The target is the SCP2 sterol-binding domain-containing protein from Rhabdothermincola.

Target sequence: MLRFLSDEWLAALERAAEAATDAVDPDLDMVIQQVVTDDEGTEVAYHLVLRGGRVRAHRGRASAPTVTFITDRDTAARISQGIQSAQAAFMTGGLRIGGDIRALASQQAAVAGVQDLFGALRAETSY

Starting minibinder: SERERRYRRLREVLEREMRPYIEFLRRRFGEEVARRVERRFRRLLAWVYENPEDSEEVRARLKLGMEFAPEVTAEDIFAFFDRVERLVEQ

Computed backbone of the complex, before any changes:
């Protein structure tokens, strides 16, 4: 079992993204920054690069993200488990979105498919 | 004017997207919730028409917030409109 958001979990996410060779619209060009903070202020950051019909995942902060999603750990876990959609978390205030929110709104359906990466990891993950 | 035509067209597009969302809310939560949300949505659209240079973020958030997710409650939707309306107040 991989602890959610651990280094081992992030490495598994990177591998799952590599395996998802046809997951995204080839016209997408977007960097989605994820920032997860706990109640002590500790931060885990990773980002997804959607480009050329592929998705890649990388640890840390991107230098120039298109949009940034900010959640606490419990919200990130619910989204990763498929219990709550990212859009529902946005509606409830548990997910904050910064950056080029207009680009995200115009590409909403294409971007939503990227969340299936978490599905590949759920059986291996301890939340 | 040309500016007014552009923004009226934008408002018309957003109203067209709003209608299926309001009908979904009516079926899911009933007429009272649907009427309350539609009223709030229309007030925000009126503000968008009057404030075209400042409305880009409000428009994007309204579009993203038209989510058909089954786990969203009426209280969540009202809280969402509270948050968007605070942007207008700034």
């Amino acid at each position: 079992m991989l602890r959610f958001l651990s280094d081992e979990w992030l490495a598994a996410l990177e591998r799952a993204a590599e395996a998802a060779t046809d997951a995204v619209d080839p016209d997408l060009d977007m960097v989605i920054q994820q920032v997860v903070t706990d109640d002590e202020g500790t931060e885990v950051a990773y980002h997804l690069v959607l480009r050329g019909g592929r998705v890649r995942a990388h640890r840390g902060r991107a230098s120039a993200p298109t949009v940034t999603f900010i959640t606490d750990r419990d919200t990130a876990a619910r989204i990763s488990q498929g219990i709550q959609s990212a859009q529902a978390a946005f509606m409830t205030g548990g997910l904050r979105i910064g950056g080029d929110i207009r680009a995200l709104a115009s590409q909403q359906a294409a971007v939503a498919g990227v969340q299936d990466l978490f599905g590949a990891l759920r059986a291996e993950t301890s939340y | 004017s040309e500016r007014e035509r552009r923004y009226r067209r934008l408002r018309e597009v957003l109203e067209r997207e709003m209608r299926p969302y309001i009908e979904f809310l009516r079926r899911r939560f009933g007429e009272e919730v649907a009427r309350r949300v539609e009223r709030r949505f229309r007030r925000l659209l009126a503000w968008v028409y009057e404030n075209p240079e400042d409305s880009e973020e409000v428009r994007a958030r309204l579009k993203l917030g038209m989510e058909f997710a089954p786990e969203v409650t009426a209280e969540d939707i009202f809280a969402f409109f509270d948050r968007v309306e605070r942007l207008v107040e700034q």

All structures and effects on binding are computed estimates, and none has been tested by experiment.

## Variant 1

What happens when the binder's third helix takes K63Y, E67V and E71G? K63 rests on target A105 and E67 on target Q87, while E71 hydrogen-bonds to target S85 and touches A88.

Result: A predicted loss, with no reliable binding pose. Glycine may loosen the helix, but the changes cannot be judged separately. The starting design remains the current lead.

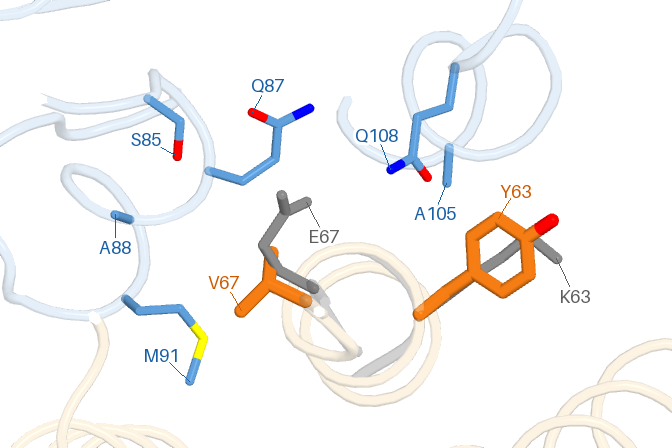
E67V and K63Y near target Q87 and A105, with old side chains gray, new ones orange and target residues blue. Only one of the repeated predictions is pictured each time, with dashes for its possible hydrogen bonds; a bond that most other predictions lack is treated as absent in the text.

## Variant 2

How do L64I, E67S and D76E fare? Binder L64 lies against target F90, I101, L104, A105 and Q108, E67 meets Q87, and D76 meets T92.

Result: Predicted binding is about level, so the changes are dropped. Most contacts persist, and the backbone at binder I64 and M66 forms new hydrogen bonds. Isoleucine and glutamate probably preserve the chemistry of the residues they replace.

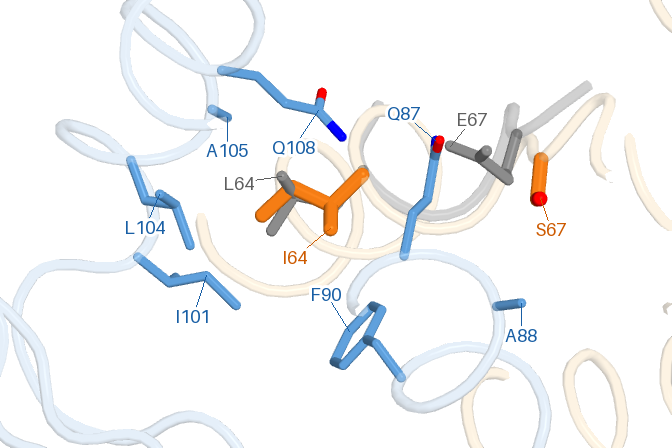
L64I and E67S with target Q87, F90, I101 and L104.

## Variant 3

What does E71Y do alone? Binder E71 hydrogen-bonds to target S85 and sits against A88.

Result: A predicted gain makes this the current lead. Y71 lies against target Q87 and Q108, hydrogen-bonding to the latter. The binder shifts, bringing its F68 onto target Q87, F90 and I97 while giving up the salt bridge from its E56 to target R102. The new aromatic packing seems to outweigh that cost.

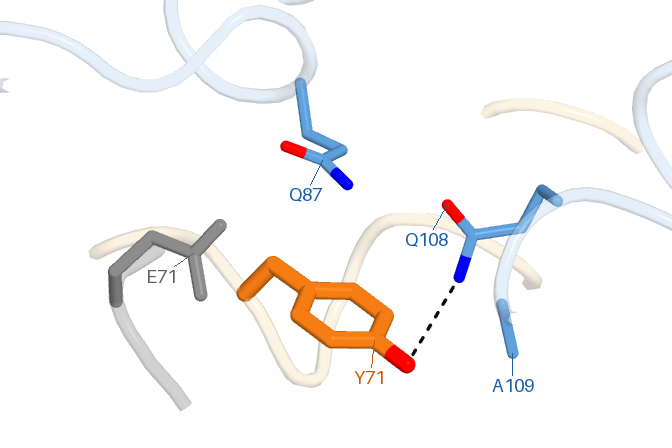
E71Y near target Q87 and Q108, with the old binder laid onto the new pose.

## Variant 4

What follows from A79I in the fourth helix? The small binder A79 touches target T92.

Result: The predicted gain is large, and I79 is carried forward. It still meets T92, while binder A60, K63 and L64 pick up contacts with target I101, A105 and L104, respectively. The larger hydrophobic side chain may fill space and seat both helices more snugly.

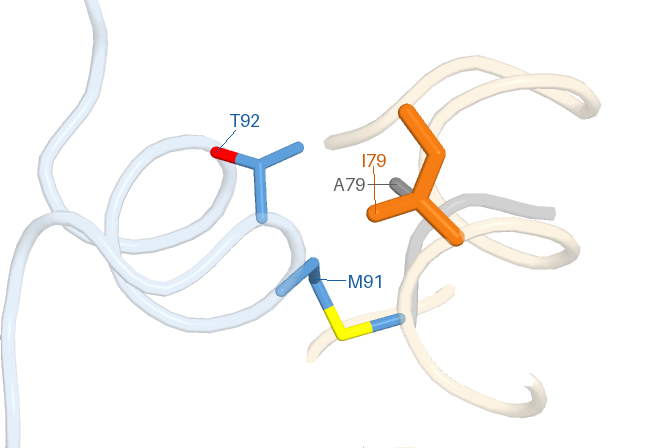
A79I beside target M91 and T92.

## Variant 5

How does K63Y fare by itself? In the current lead, binder K63 rests on target A105.

Result: The model finds no dependable pose, a large predicted loss, and lysine stays. The ring may be hard to accommodate among this design's neighboring side chains, though no contacts are available to show why.

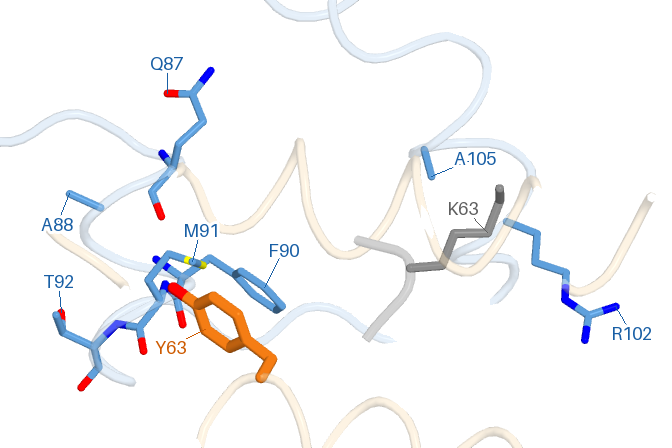
K63Y near target R102 and A105, with the variant laid onto the earlier design's pose.

## Variant 6

What is the effect of F68R? Binder F68 nestles among target Q87, F90, I97 and Q108.

Result: A large predicted loss, without a credible pose, so F68 is retained. Arginine would replace a ring with a charge beside hydrophobic F90 and I97, which is probably costly.

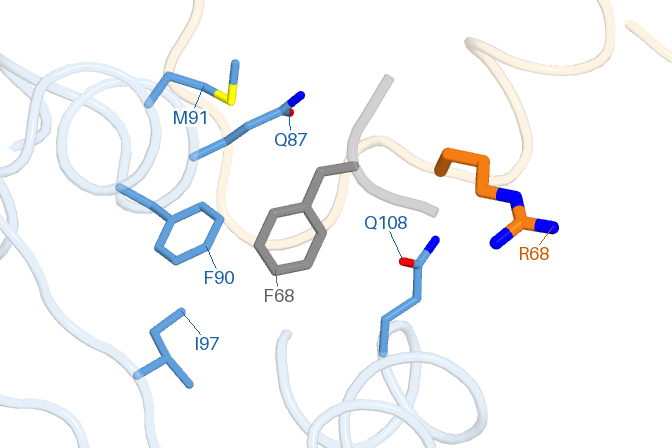
F68R among target Q87, F90, I97 and Q108.

## Variant 7

What comes of V72Y, I79L and F80Y? Binder V72, in a loop, touches target Q87, A88 and M91; I79 meets T92, and F80 meets F90 and M91.

Result: The variant is set aside after a large predicted loss, with its pose uncertain. Tyrosine could crowd the space valine occupies or put a hydroxyl in nonpolar surroundings at position 80, but neither effect is isolated.

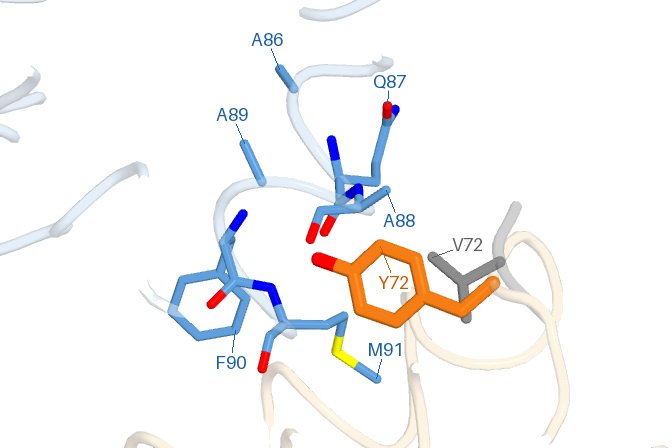
V72Y near target Q87, A88 and M91, with the variant laid onto the earlier design's pose.

## Variant 8

What about I79H? Binder I79 sits against target T92.

Result: This brings a large predicted loss, and isoleucine stays. H79 still touches T92, so the contacts do not explain the drop. A flat, polar ring may fill this space less well than a branched hydrocarbon.

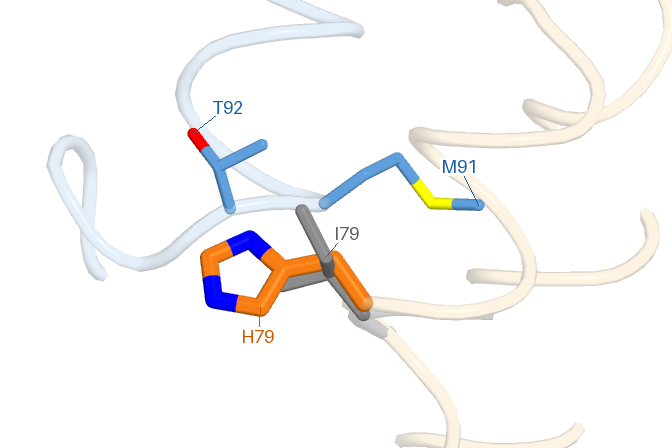
I79H beside target M91 and T92.

## Variant 9

How do R9E, A60D and E67V combine? Binder R9, in the first helix, has no lasting target contact; A60 touches target I101, and E67 touches A105.

Result: The trio gives a predicted gain and enters the current lead. V67 reaches target Q108 as well as A105, D60 stays on I101, and E9 has no steady partner. Valine may suit the nonpolar A105, and the new acids may complement nearby target R102, but the credit cannot be divided.

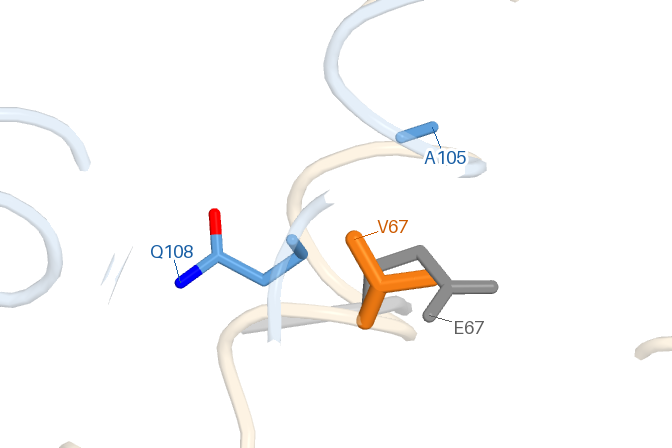
E67V with target A105 and Q108.

## Variant 10

What does lengthening an acid with D60E do? Binder D60 lies against target I101.

Result: There is no clear predicted gain or loss, and D60 stays. Glutamate keeps the charge and the I101 contact, suggesting that either length fits.

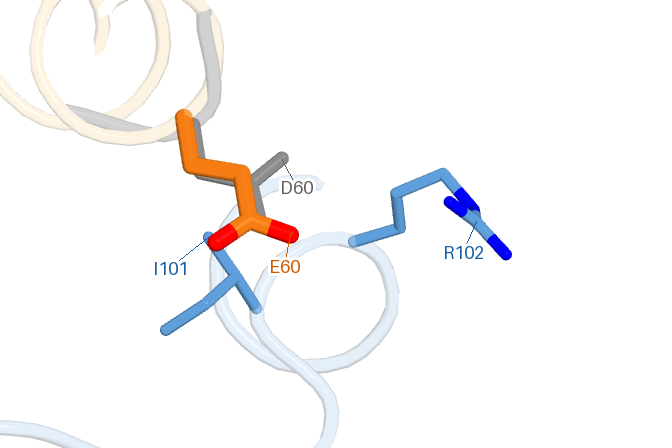
D60E near target I101 and R102.

## Variant 11

What happens when K63D reverses a charge? Binder K63 touches target A105.

Result: Predicted binding holds steady, and the current lead stands. D63 has no persistent target contact, but binder D60 forms a salt bridge with target R102. The two effects may cancel.

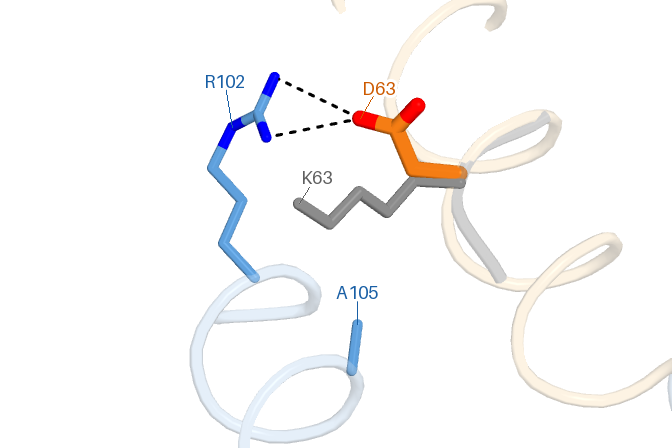
K63D near target R102 and A105.

## Variant 12

How do D60V, V67T, F80R and R83Y fare? Binder D60 touches target I101, V67 touches A105 and Q108, F80 touches F90 and M91, and R83 touches T92 and G93.

Result: A large predicted loss rules out this combination, which has no reliable pose. Placing arginine's charge against target F90 and M91 is a plausible cause, though the other changes may contribute.

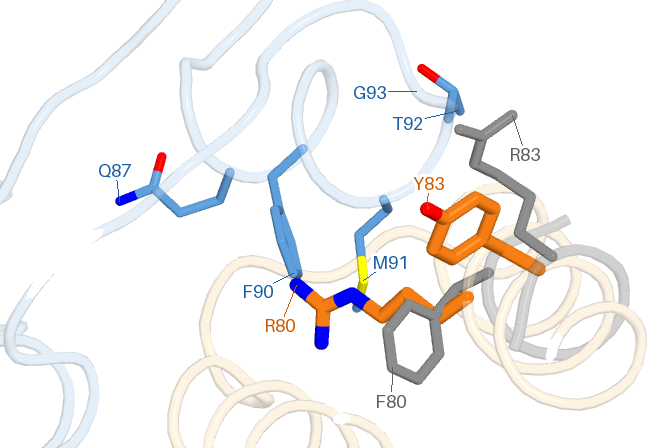
R83Y and F80R near target F90, M91, T92 and G93, with the variant laid onto the earlier design's pose.

## Variant 13

What do L64A, A69V and F80H bring? Binder L64 contacts target F90, I97, I101 and L104, A69 grazes M91, and F80 rests on F90 and M91.

Result: The predicted loss is large, and none is kept. A64 reaches only F90, V69 has no steady contact, and binder F68 leaves target I97. H80 retains its partners but is more polar. Thinner hydrophobic packing probably outweighs a salt bridge gained between binder D60 and target R102.

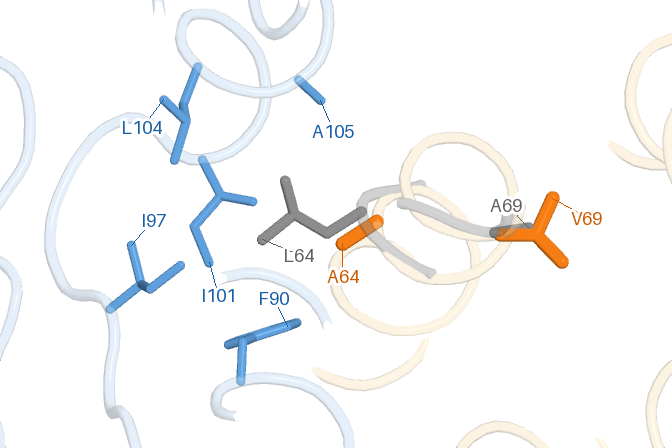
L64A and A69V with target F90, I97, I101 and L104.

## Variant 14

What if K63L, F68L, I79V and F80W reshape the nonpolar surface? Binder K63 meets target A105; F68 meets Q87, F90, I97 and Q108; I79 meets T92; and F80 meets F90 and M91.

Result: The current lead stays, as this is a large predicted loss. L68 trades target I97 and Q108 for M91 and A105, L63 loses contact, and binder L64 leaves target L104. V79 and W80 keep their partners. Hydrophobicity alone seems insufficient when the shapes differ.

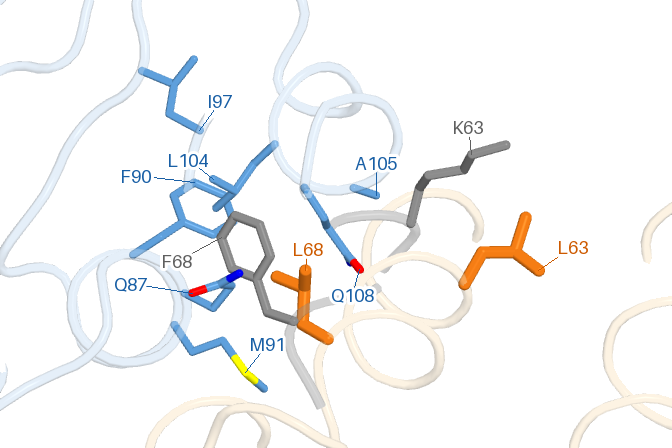
F68L and K63L with target F90, M91, I97 and A105.

## Variant 15

What follows from R59Y, D60N, K63R and R83F? Binder R59 has no steady target contact, D60 touches target I101, K63 touches A105, and R83 touches T92 and G93.

Result: These are discarded with a large predicted loss. R63 sits near the like charge of target R102, just as D60N removes a nearby acid. F83 makes no lasting contact, and binder D76 leaves target T92. Repulsion and lost packing may both matter.

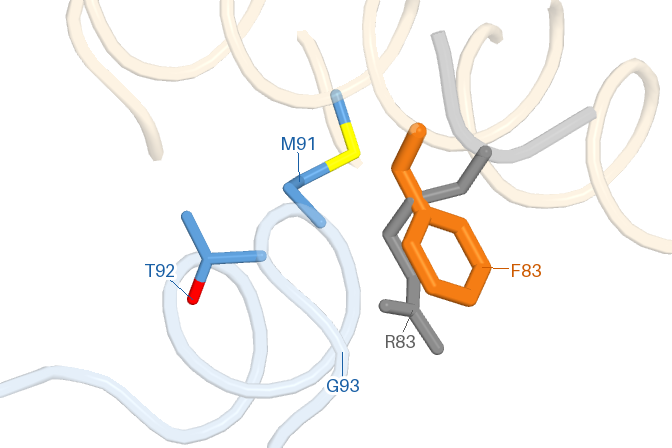
R83F near target M91, T92 and G93.

## Variant 16

How do Y21M, R61Q, K63Y and D76E fare? Binder Y21 and R61 have no steady target contact, while K63 touches target A105 and D76 touches T92.

Result: A predicted gain carries all four into the current lead. Q61 meets target F90, Y63 spans I101, R102 and A105, and E76 reaches A88 as well as T92. Binder R83 hydrogen-bonds to the backbone of target F90 and M91, while M21 stays off the interface.

Broader contact probably helps, though no change is isolated. K63Y alone gave a large predicted loss in variant 5, so its effect appears to depend on the surrounding residues.

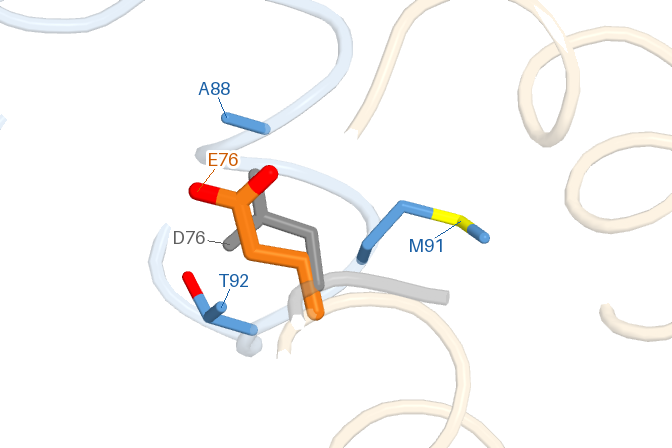
D76E with target A88, M91 and T92.

## Variant 17

What comes of L64P, F68T, I79E and F80Y? Binder L64 and F68 share target F90 and I97, I79 touches T92, and F80 touches F90 and M91.

Result: No trustworthy pose emerges, and the large predicted loss leaves the current lead in place. Proline tends to break helices, and the other changes add polarity to nonpolar positions, so several causes are likely.

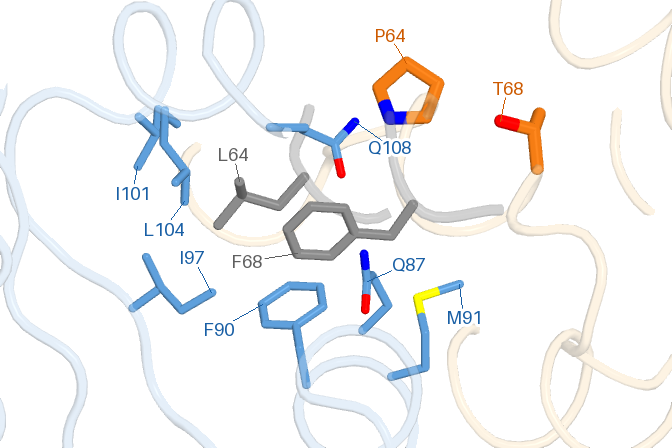
F68T and L64P near target F90, I97 and I101, with the variant laid onto the earlier design's pose.

## Variant 18

What do E9Q, A69M, E76L and F80V do? Binder E9 now forms a salt bridge with target R102, A69 brushes M91, E76 touches A88 and T92, and F80 touches F90 and M91.

Result: They produce a large predicted loss and are dropped. Q9 loses the salt bridge, though binder E17 takes it up. L76 swaps target T92 for M91, and V80 no longer reaches F90. Reduced coverage of F90 and T92 may be responsible.

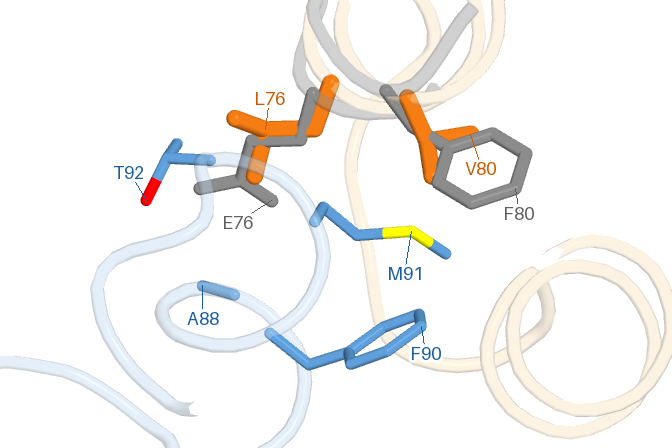
E76L and F80V with target A88, F90, M91 and T92.

## Variant 19

How do D60E, Y63F, V67I and A69K compare? Binder D60 touches target I101; Y63 touches I101, R102 and A105; V67 touches A105; and A69 skims M91.

Result: Predicted binding is essentially unchanged, and the current lead stands. Each replacement keeps the same partners, suggesting that position 63 works through its ring rather than its hydroxyl.

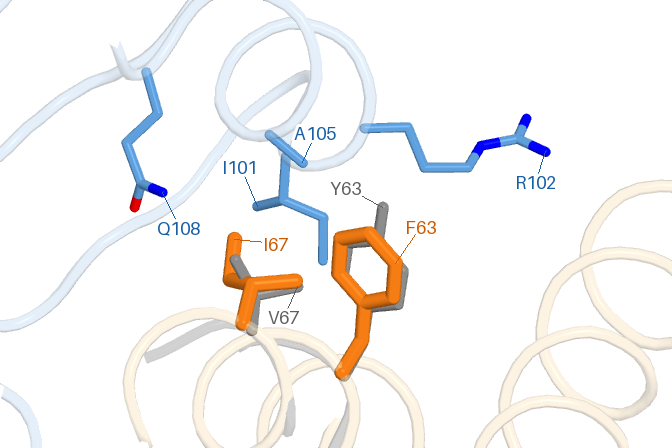
Y63F and V67I with target I101, R102 and A105.

## What the predictions favor

Variant 16 is the overall best, with a confidently modeled interface and a large predicted gain over the start. It carries R9E, Y21M, A60D, R61Q, K63Y, E67V, E71Y, D76E and A79I.

Final sequence: SERERRYRELREVLEREMRPMIEFLRRRFGEEVARRVERRFRRLLAWVYENPEDSEEVRDQLYLGMVFAPYVTAEEIFIFFDRVERLVEQ

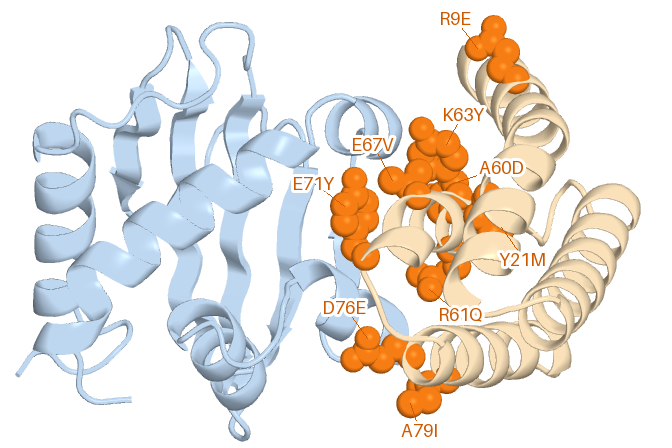
The final complex, with the target pale blue, the binder pale orange and side chains that differ from the start as orange spheres.

The predictions favor well-fitted hydrophobic side chains over target F90, M91, I97 and I101, supplied by binder L64, F68, V72 and F80. The clearest individual support is for phenylalanine at 68, tyrosine at 71 against target Q87 and Q108, and isoleucine at 79 against target T92.

Around this core, the favored binder places E9 by target R102, E76 on target A88 and T92, and R83 against the target backbone. Position 60 accepts either acid, 67 suits a branched nonpolar residue, and 63 takes an aromatic ring in the right surroundings.

The predictions argue against arginine at 68 and histidine at 79. Less directly, from combined changes, they discourage small or polar replacements in the core, glycine or proline in the third helix, and arginine at 63 beside target R102.